# Supplementary Note: Point Substitutions in a Nanobody Against the Ribonuclease P Protein Component

The target is the ribonuclease P protein component from Chthonomonadales; the chain shown may be one domain of it.

Target sequence: MLPALNRLRKNRDFRTAYAKGRSHVHPLAVLYILKRRQTEDRLGKPVTGIRIGFVVSKKQGKAVVRNRIKRRLREAIRQGKTLGVTSNLDLIFVGRSGLKDASWSEIQTAIDDLLQRGGLKEARGASPDTNSP

Starting nanobody, numbered sequentially along the chain: QVQLQESGGGLVQAGGSLRLTCALSERILRFRALGWFRQPPGKEREFVASLDVVDDTTHYTDSVKGRFTISRDNAENTLYLQMNSLKTEDTAVYYCAARPLLPDDDSDEYDYWGQGTQVTVSS

Predicted starting complex, target first:
């Protein structure tokens, strides 16, 4: 769990994930997932792992409210036991209007559902919804 | 780059209907909001309708409520404006516009605009 590392920051990276990534929709949030082809740091060394971005619109409220929503989303991801840092992934969670009124349990369920459908968390009890390994 | 192209305008009698189409060169899910604006002759461009892509909600200016419907087709990357019960005051150049989905989404400004399509409603 890496709650404070690997933030997605550049607008270009957000636009690329929206344009080329796959998406999963939940009533409370949308998840965009992009597999990065190559990344390098400023010294030309490979960068791997998961970068995570959050988008919470001004319609959710003033800055204090929006920051609280982002903190709840980060905590839900941290507790969601995302798979390790071996993947080159950019994730963007976009909050929907119902998120500000959602309970902690509802947010956790939404994040877990999105991560499972995105292939980033194994389903509890091994689901038969698709071909099982 | 993002391109928007309107079509479906034309001449119609008052009381008639038209459907405007806006073809986008990018996926609709890339955007925060899509909108229709119009510029009546000799007047400034004004808001008509918007669709929040993330929340799937719509908003309309008062003068078109109940007559106009904004909608989208994600698979075709297309935005629509169905205009019913048209009035002569609806005569304008109609523009579609898009607002990007960005992390600092504090602006209501639309960054991408089409070229416009003329709608003329005759009495």
């Amino acid at each position: 769990m890496l709650p404070a590392l690997n933030r997605l920051r550049k607008n270009r990276d957000f636009r690329t994930a929206y344009a080329k990534g796959r998406s999963h929709v939940h009533p409370l949030a949308v998840l965009y997932i992009l597999k990065r082809r190559q990344t390098e740091d400023r010294l030309g060394k490979p960068v791997t792992g998961i970068r995570i971005g959050f988008v919470v619109s001004k319609k959710q409220g003033k800055a204090v409210v929006r920051n609280r929503i982002k903190r709840r989303l980060r905590e839900a991801i941290r507790q969601g036991k995302t798979l390790g840092v071996t993947s080159n992934l950019d994730l963007i969670f976009v909050g929907r209007s119902g998120l500000k009124d959602a309970s902690w349990s509802e947010i956790q369920t939404a994040i877990d559902d999105l991560l499972q459908r995105g292939g980033l968390k194994e389903a509890r009890g091994a689901s038969p919804d698709t071909n099982s390994p | 780059q993002v391109q928007l192209q309107e079509s479906g305008g034309g001449l119609v009698q008052a009381g008639g209907s038209l459907r405007l189409t806006c073809a986008l060169s990018e996926r609709i899910l890339r955007f925060r909001a899509l909108g229709w604006f119009r510029q009546p002759p000799g007047k400034e461009r004004e808001f008509v309708a918007s669709l929040d892509v993330v929340d799937d909600t719509t908003h309309y200016t008062d003068s078109v409520k109940g007559r106009f419907t904004i909608s989208r087709d994600n698979a075709e990357n297309t935005l629509y404006l169905q205009m019913n019960s048209l009035k002569t005051e609806d005569t304008a150049v109609y523009y579609c516009a898009a607002r990007p989905l960005l992390p600092d989404d504090d602006s209501d400004e639309y960054d991408y605009w089409g070229q416009g399509t003329q709608v003329t409603v005759s009495s």

Every structure and every verdict on binding below was computed from predicted models; nothing was measured in the laboratory.

## R27Y

The reference was at this point the starting nanobody. Its R27, in CDR1, used its side chain to hydrogen-bond with the backbone of target Y18, A19 and G21. The swap put tyrosine there.

R27Y was disfavored by the calculation, and the reference stood. In the model, Y27 kept only slight contact with target Y18 and A19, and the hydrogen bonds were gone. Tyrosine has a single hydroxyl and no charge, so it probably could not replace arginine's several hydrogen bonds.

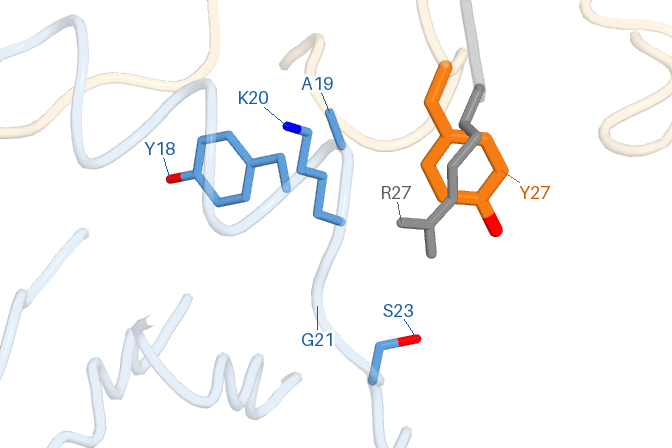
Close-up of R27Y with target residues Y18, A19, K20, G21 and S23; the old side chain is gray, the new one orange and the target blue. Here and below, any dashes link polar atoms that lie close in one sampled model; a bond that most other predictions lack is treated as absent in the text.

## L29K

Binder L29, also in CDR1, lay against target Y32 and formed a backbone hydrogen bond with it. The swap replaced this greasy side chain with lysine.

The calculation favored L29K, which became the new reference. K29 kept both contacts with Y32, and its side chain added hydrogen bonds to target S23 and to the backbone of G21. The likely reason is polarity: lysine can hydrogen-bond with these polar partners, and leucine cannot.

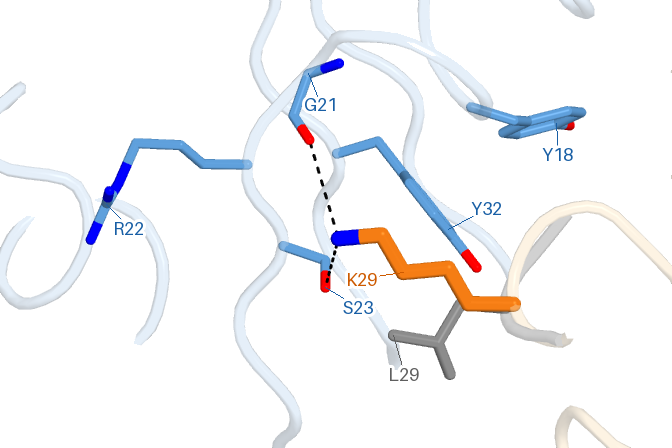
Close-up of L29K with target residues Y18, G21, R22, S23 and Y32.

## D52S/L102I

This mutant carried two swaps. In CDR2, D52 formed a salt bridge with target K59; in CDR3, L102 rested against target N11. Serine and isoleucine took their places.

The pair was strongly disfavored, and the reference was kept. The model gave no reliable placement for the mutant, so its new contacts cannot be read. Losing the negative charge opposite K59 may have contributed, but the two swaps were made together and their effects cannot be separated.

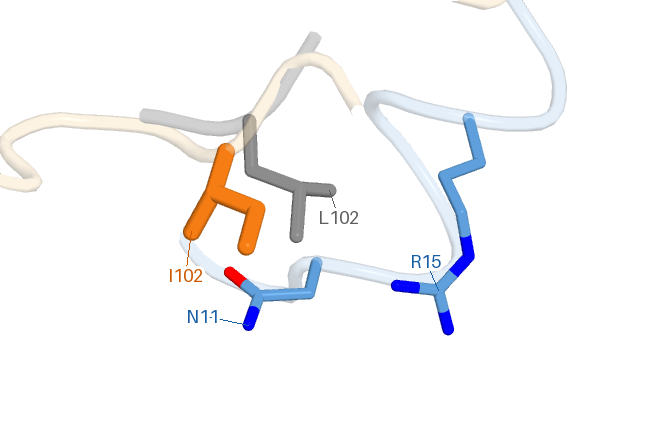
Close-up of L102I with target residues N11 and R15.

## L101F/P103K

Both swaps fell in CDR3. L101 touched target Y18, Y32 and V94 and made a backbone hydrogen bond to Y18, while P103 sat against target F14. They became phenylalanine and lysine.

The calculation strongly disfavored this mutant as well, and the reference did not change. Again the predicted complex was too uncertain to show new contacts. A charged lysine beside F14 looks like a poor match, though the larger side chain at 101 could equally be at fault.

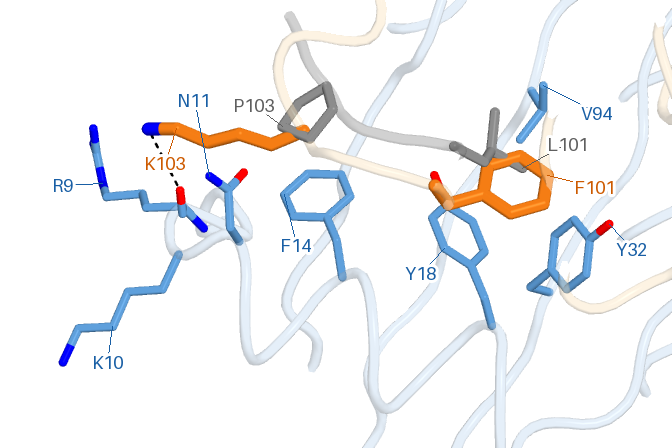
Close-up of L101F and P103K with target residues R9, K10, N11, F14, Y18, Y32 and V94.

## L102N

Here L102, the CDR3 leucine resting against target N11, was swapped alone, for asparagine.

L102N was neither favored nor disfavored, so the reference stayed in place. N102 left N11 and made only marginal contact with target V55. Elsewhere, binder R30 lost its contact with R15, D52 its salt bridge with K59, and L101 its backbone hydrogen bond to Y18. The contacts do not explain why these losses carried no predicted cost.

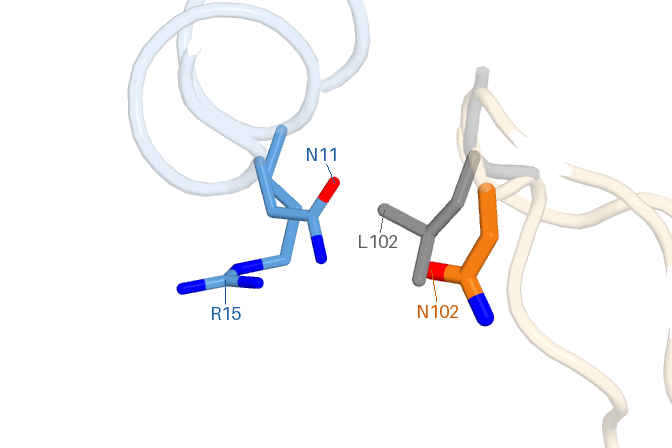
Close-up of L102N with target residues N11 and R15.

## L101V/D106F

This mutant changed two CDR3 positions. L101 held its contacts with target Y18, Y32 and V94; D106 formed a salt bridge with target R66 and a backbone hydrogen bond to K58. Valine and phenylalanine were substituted.

The result was strongly disfavored, and the reference was retained. No dependable pose emerged, so the new contacts are unknown. One plausible cause is the loss of the negative charge facing R66, but the shorter side chain at 101 may matter as much.

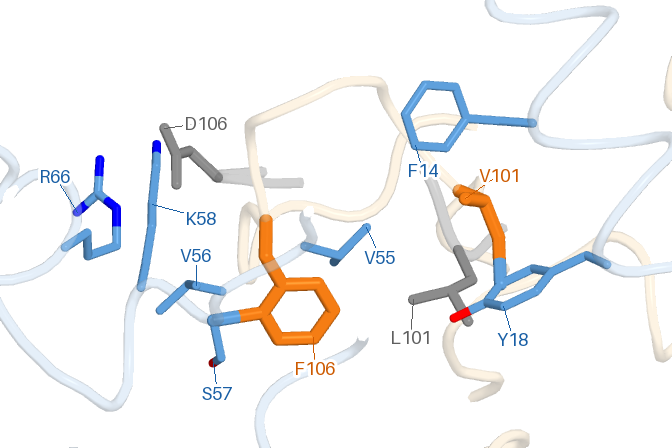
Close-up of L101V and D106F with target residues F14, Y18, V55, V56, S57, K58 and R66.

## H59W

H59, in CDR2, had no steady contact with the target. Tryptophan, much larger and aromatic, replaced it.

The calculation disfavored H59W, and the reference was unchanged. W59 found no steady partner on the target either. Two CDR1 contacts disappeared: the K29 hydrogen bond to the backbone of G21, and the contact between R30 and R15. Why a change at position 59 should have these effects is not clear from the contacts.

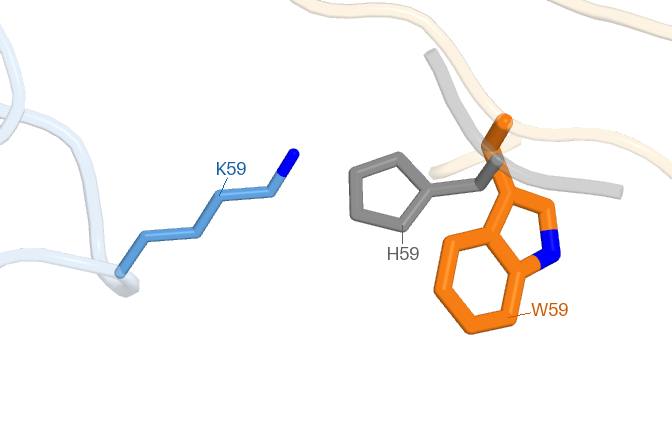
Close-up of H59W with target residue K59.

## V54E/D106A

In CDR2, V54 touched target V94 and R96 and made a backbone hydrogen bond to R96. In CDR3, D106 had its salt bridge with R66 and its backbone hydrogen bond to K58. The swaps introduced glutamate and alanine.

This combination was strongly disfavored, leaving the reference as it was. The mutant had no trustworthy pose of its own. Glutamate is charged and would be expected to sit badly against V94, but removing the acid at 106 could also explain the result.

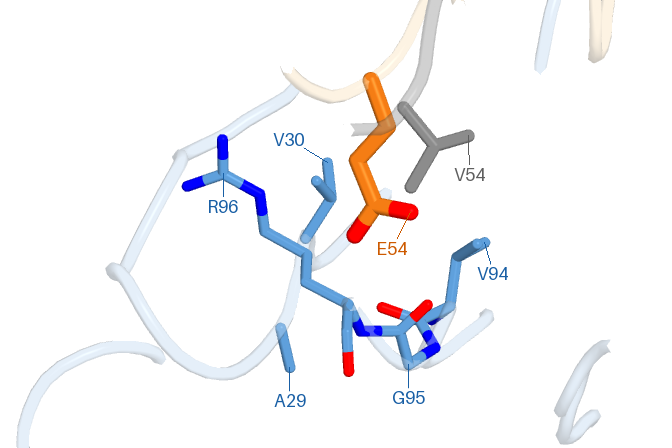
Close-up of V54E, with the variant laid onto the earlier design's pose, and target residues A29, V30, V94, G95 and R96.

## D108K

D108, late in CDR3, made only glancing contact with target K58. Lysine reversed its charge.

The calculation scarcely distinguished D108K from the reference, which was kept. K108 had no steady contact with the target, and the nearby D106 lost its backbone hydrogen bond to K58. The position is probably too peripheral for its charge to count for much.

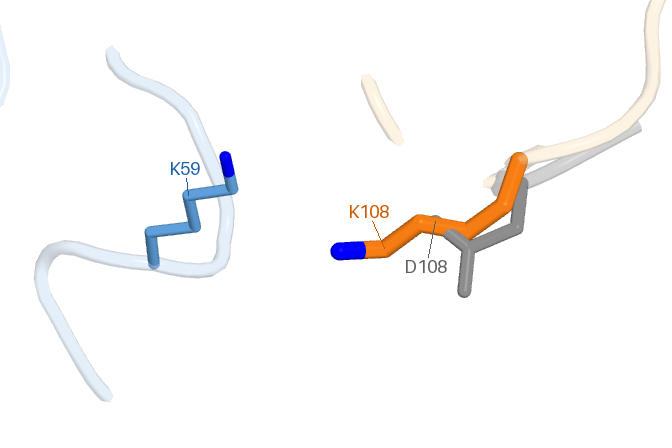
Close-up of D108K with target residue K59.

## D55E/P103T

D55, in CDR2, lay against target R96 and S97, and its side chain hydrogen-bonded with the backbone of S97. P103, in CDR3, sat against F14. The mutant had glutamate at 55 and threonine at 103.

The pair was favored by the calculation and became the new reference. E55 kept the earlier contacts and added a side-chain hydrogen bond to S97 and a backbone one to R96. T103 still touched F14 and now also touched and hydrogen-bonded with N11. R27 reached K20, and the backbone hydrogen bond to Y18 passed from L101 to L102. Two contacts were lost: K29 with the backbone of G21, and V54 with R96. Added hydrogen bonding at both positions is the likely reason, but neither swap can be credited alone.

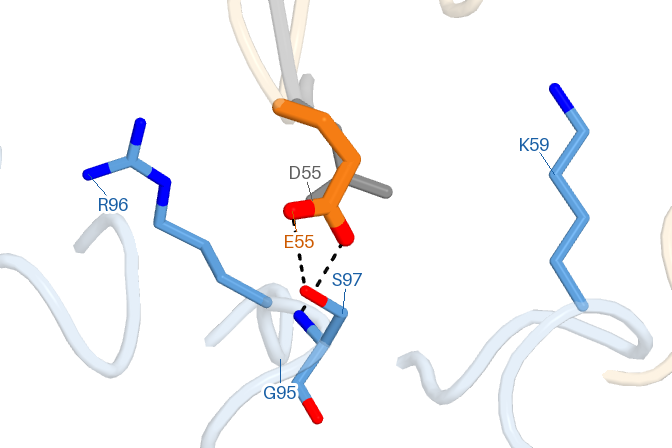
Close-up of D55E with target residues K59, G95, R96 and S97.

## E55D/P100E

The first swap returned position 55 to aspartate, giving up a glutamate that touched R96 and S97 and hydrogen-bonded with both. The second replaced P100, a CDR3 residue with no steady target contact, with glutamate.

The mutant came out level with the reference, which was not replaced. D55 lost only the hydrogen bond to the S97 side chain. E100 formed a salt bridge with target R15. V54 regained R96, while L102 lost its backbone hydrogen bond to Y18 and T103 its contact with N11. Gains at 100 may have offset losses at 55, but this mutant cannot show that.

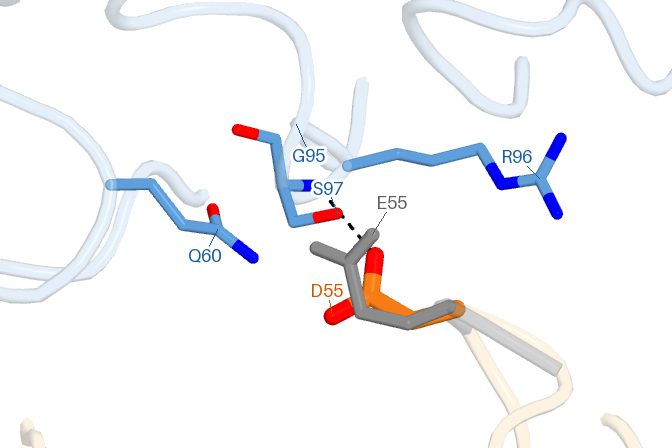
Close-up of E55D with target residues Q60, G95, R96 and S97.

## D105G/D106I

These neighboring CDR3 acids were swapped together. D105 had no steady target contact, and D106 made a backbone hydrogen bond to K58. Glycine and isoleucine replaced them.

The calculation disfavored the mutant, and the reference held. G105 grazed V55 and V56, I106 settled against S57, and R27 lost its contact with A19. Removing two negative charges from a loop facing a lysine- and arginine-rich surface is a likely cause.

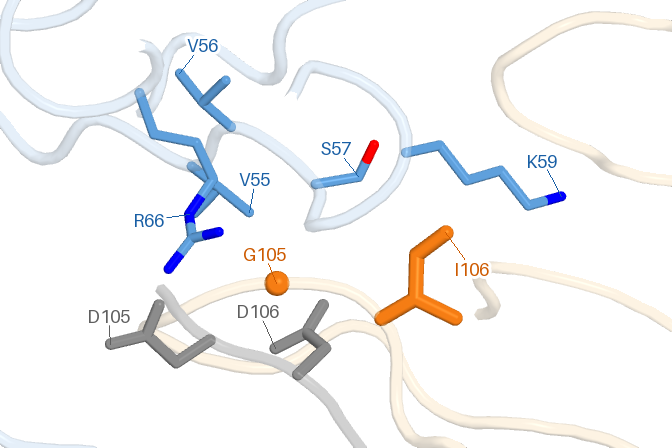
Close-up of D105G and D106I with target residues V55, V56, S57, K59 and R66.

## R30Y

R30, in CDR1, touched target Y18 and A19 but also lay close to R15, which carries the same positive charge. The swap introduced tyrosine.

R30Y was rated about equal to the reference, so it was not carried forward. Y30 touched R15, Y18 and A19. D106 gained contact with K58, while D104 lost a salt bridge with K70. Relief of the charge clash with R15 may have been balanced by that loss.

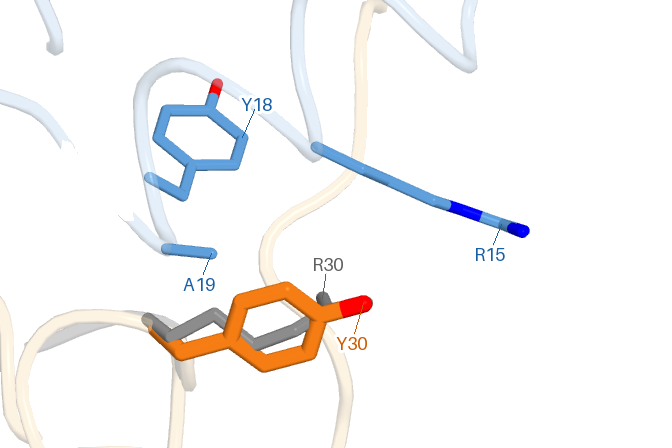
Close-up of R30Y with target residues R15, Y18 and A19.

## R30Y/P100E

This mutant joined the tyrosine at 30 to a glutamate at 100. In the reference, R30 sat near the like-charged R15, and P100 had no steady target contact.

The combination was favored by the calculation and became the new reference. Y30 touched R15, Y18 and A19, and E100 formed a salt bridge with R15. L102 also reached R15 and D106 reached K58, while T103 lost N11. R30Y alone had made no clear difference, so the predicted gain seems to need E100, probably because its negative charge pairs with R15.

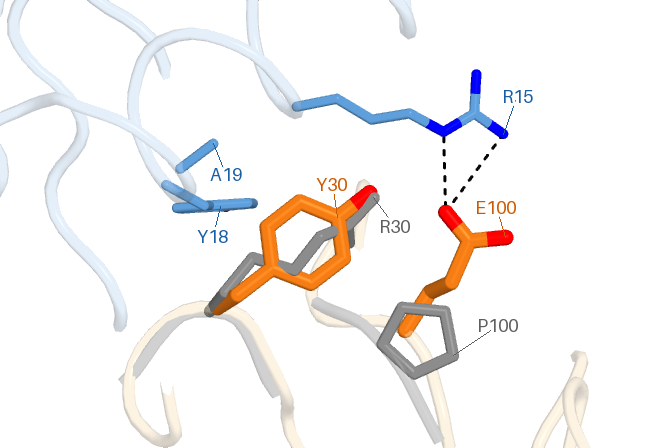
Close-up of R30Y and P100E with target residues R15, Y18 and A19.

## L101F

L101, at the heart of the CDR3 contacts, touched target Y18, Y32 and V94. Phenylalanine was now tried there as a single swap.

L101F was strongly disfavored, and the reference stayed. F101 still touched Y18 and V94 but lost Y32, while E100 gained contact with R15. The larger aromatic ring probably fits less well where leucine sat.

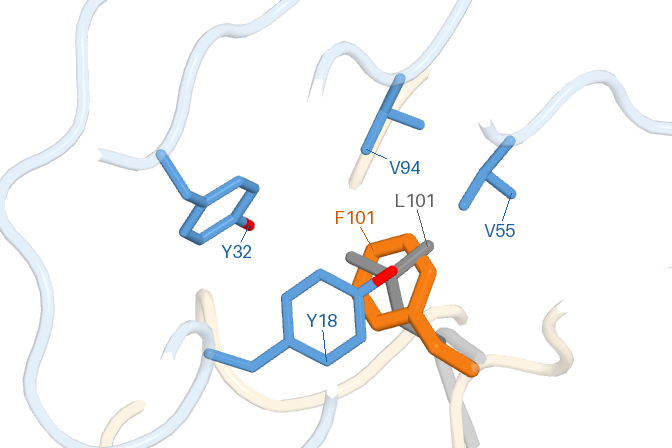
Close-up of L101F with target residues Y18, Y32, V55 and V94.

## The overall best design

The best design was the reference carrying L29K, R30Y, D55E, P100E and P103T. The calculation strongly favored it over the starting nanobody, with a confident predicted interface.

Final nanobody: QVQLQESGGGLVQAGGSLRLTCALSERIKYFRALGWFRQPPGKEREFVASLDVVEDTTHYTDSVKGRFTISRDNAENTLYLQMNSLKTEDTAVYYCAARELLTDDDSDEYDYWGQGTQVTVSS

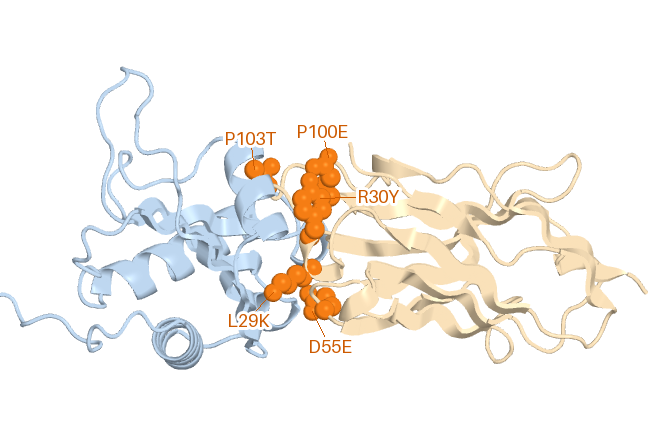
The whole final complex, with the target in pale blue, the binder in pale orange and the side chains that differ from the start as orange spheres.

## What this target wants from a binder

The predictions favor acidic side chains facing the target's many lysines and arginines. E100 pairs with R15, D52 with K59 and D104 with K70. Every mutant that lost D106 was disfavored, though always alongside another swap. At 55 an acid suits R96 and S97; whether glutamate beats aspartate is unresolved.

In CDR1, the predictions favor arginine at 27, for the backbone of Y18, A19 and G21, and lysine at 29, which reaches S23 while staying against Y32. Tyrosine at 30 avoids placing a positive charge beside R15, but showed a benefit only together with E100.

Leucine at 101 is the clearest hydrophobic requirement: phenylalanine failed in the calculation even alone, and valine failed in a pair. V54 also appears to suit V94, although its only replacement was tested with a second swap. Threonine at 103 came with a predicted gain, shared with E55.

Positions 102 and 108 tolerated the single swaps tried, to asparagine and lysine. The predictions advise against tyrosine at 27, tryptophan at 59, a bulkier residue at 101, and stripping acids from CDR3.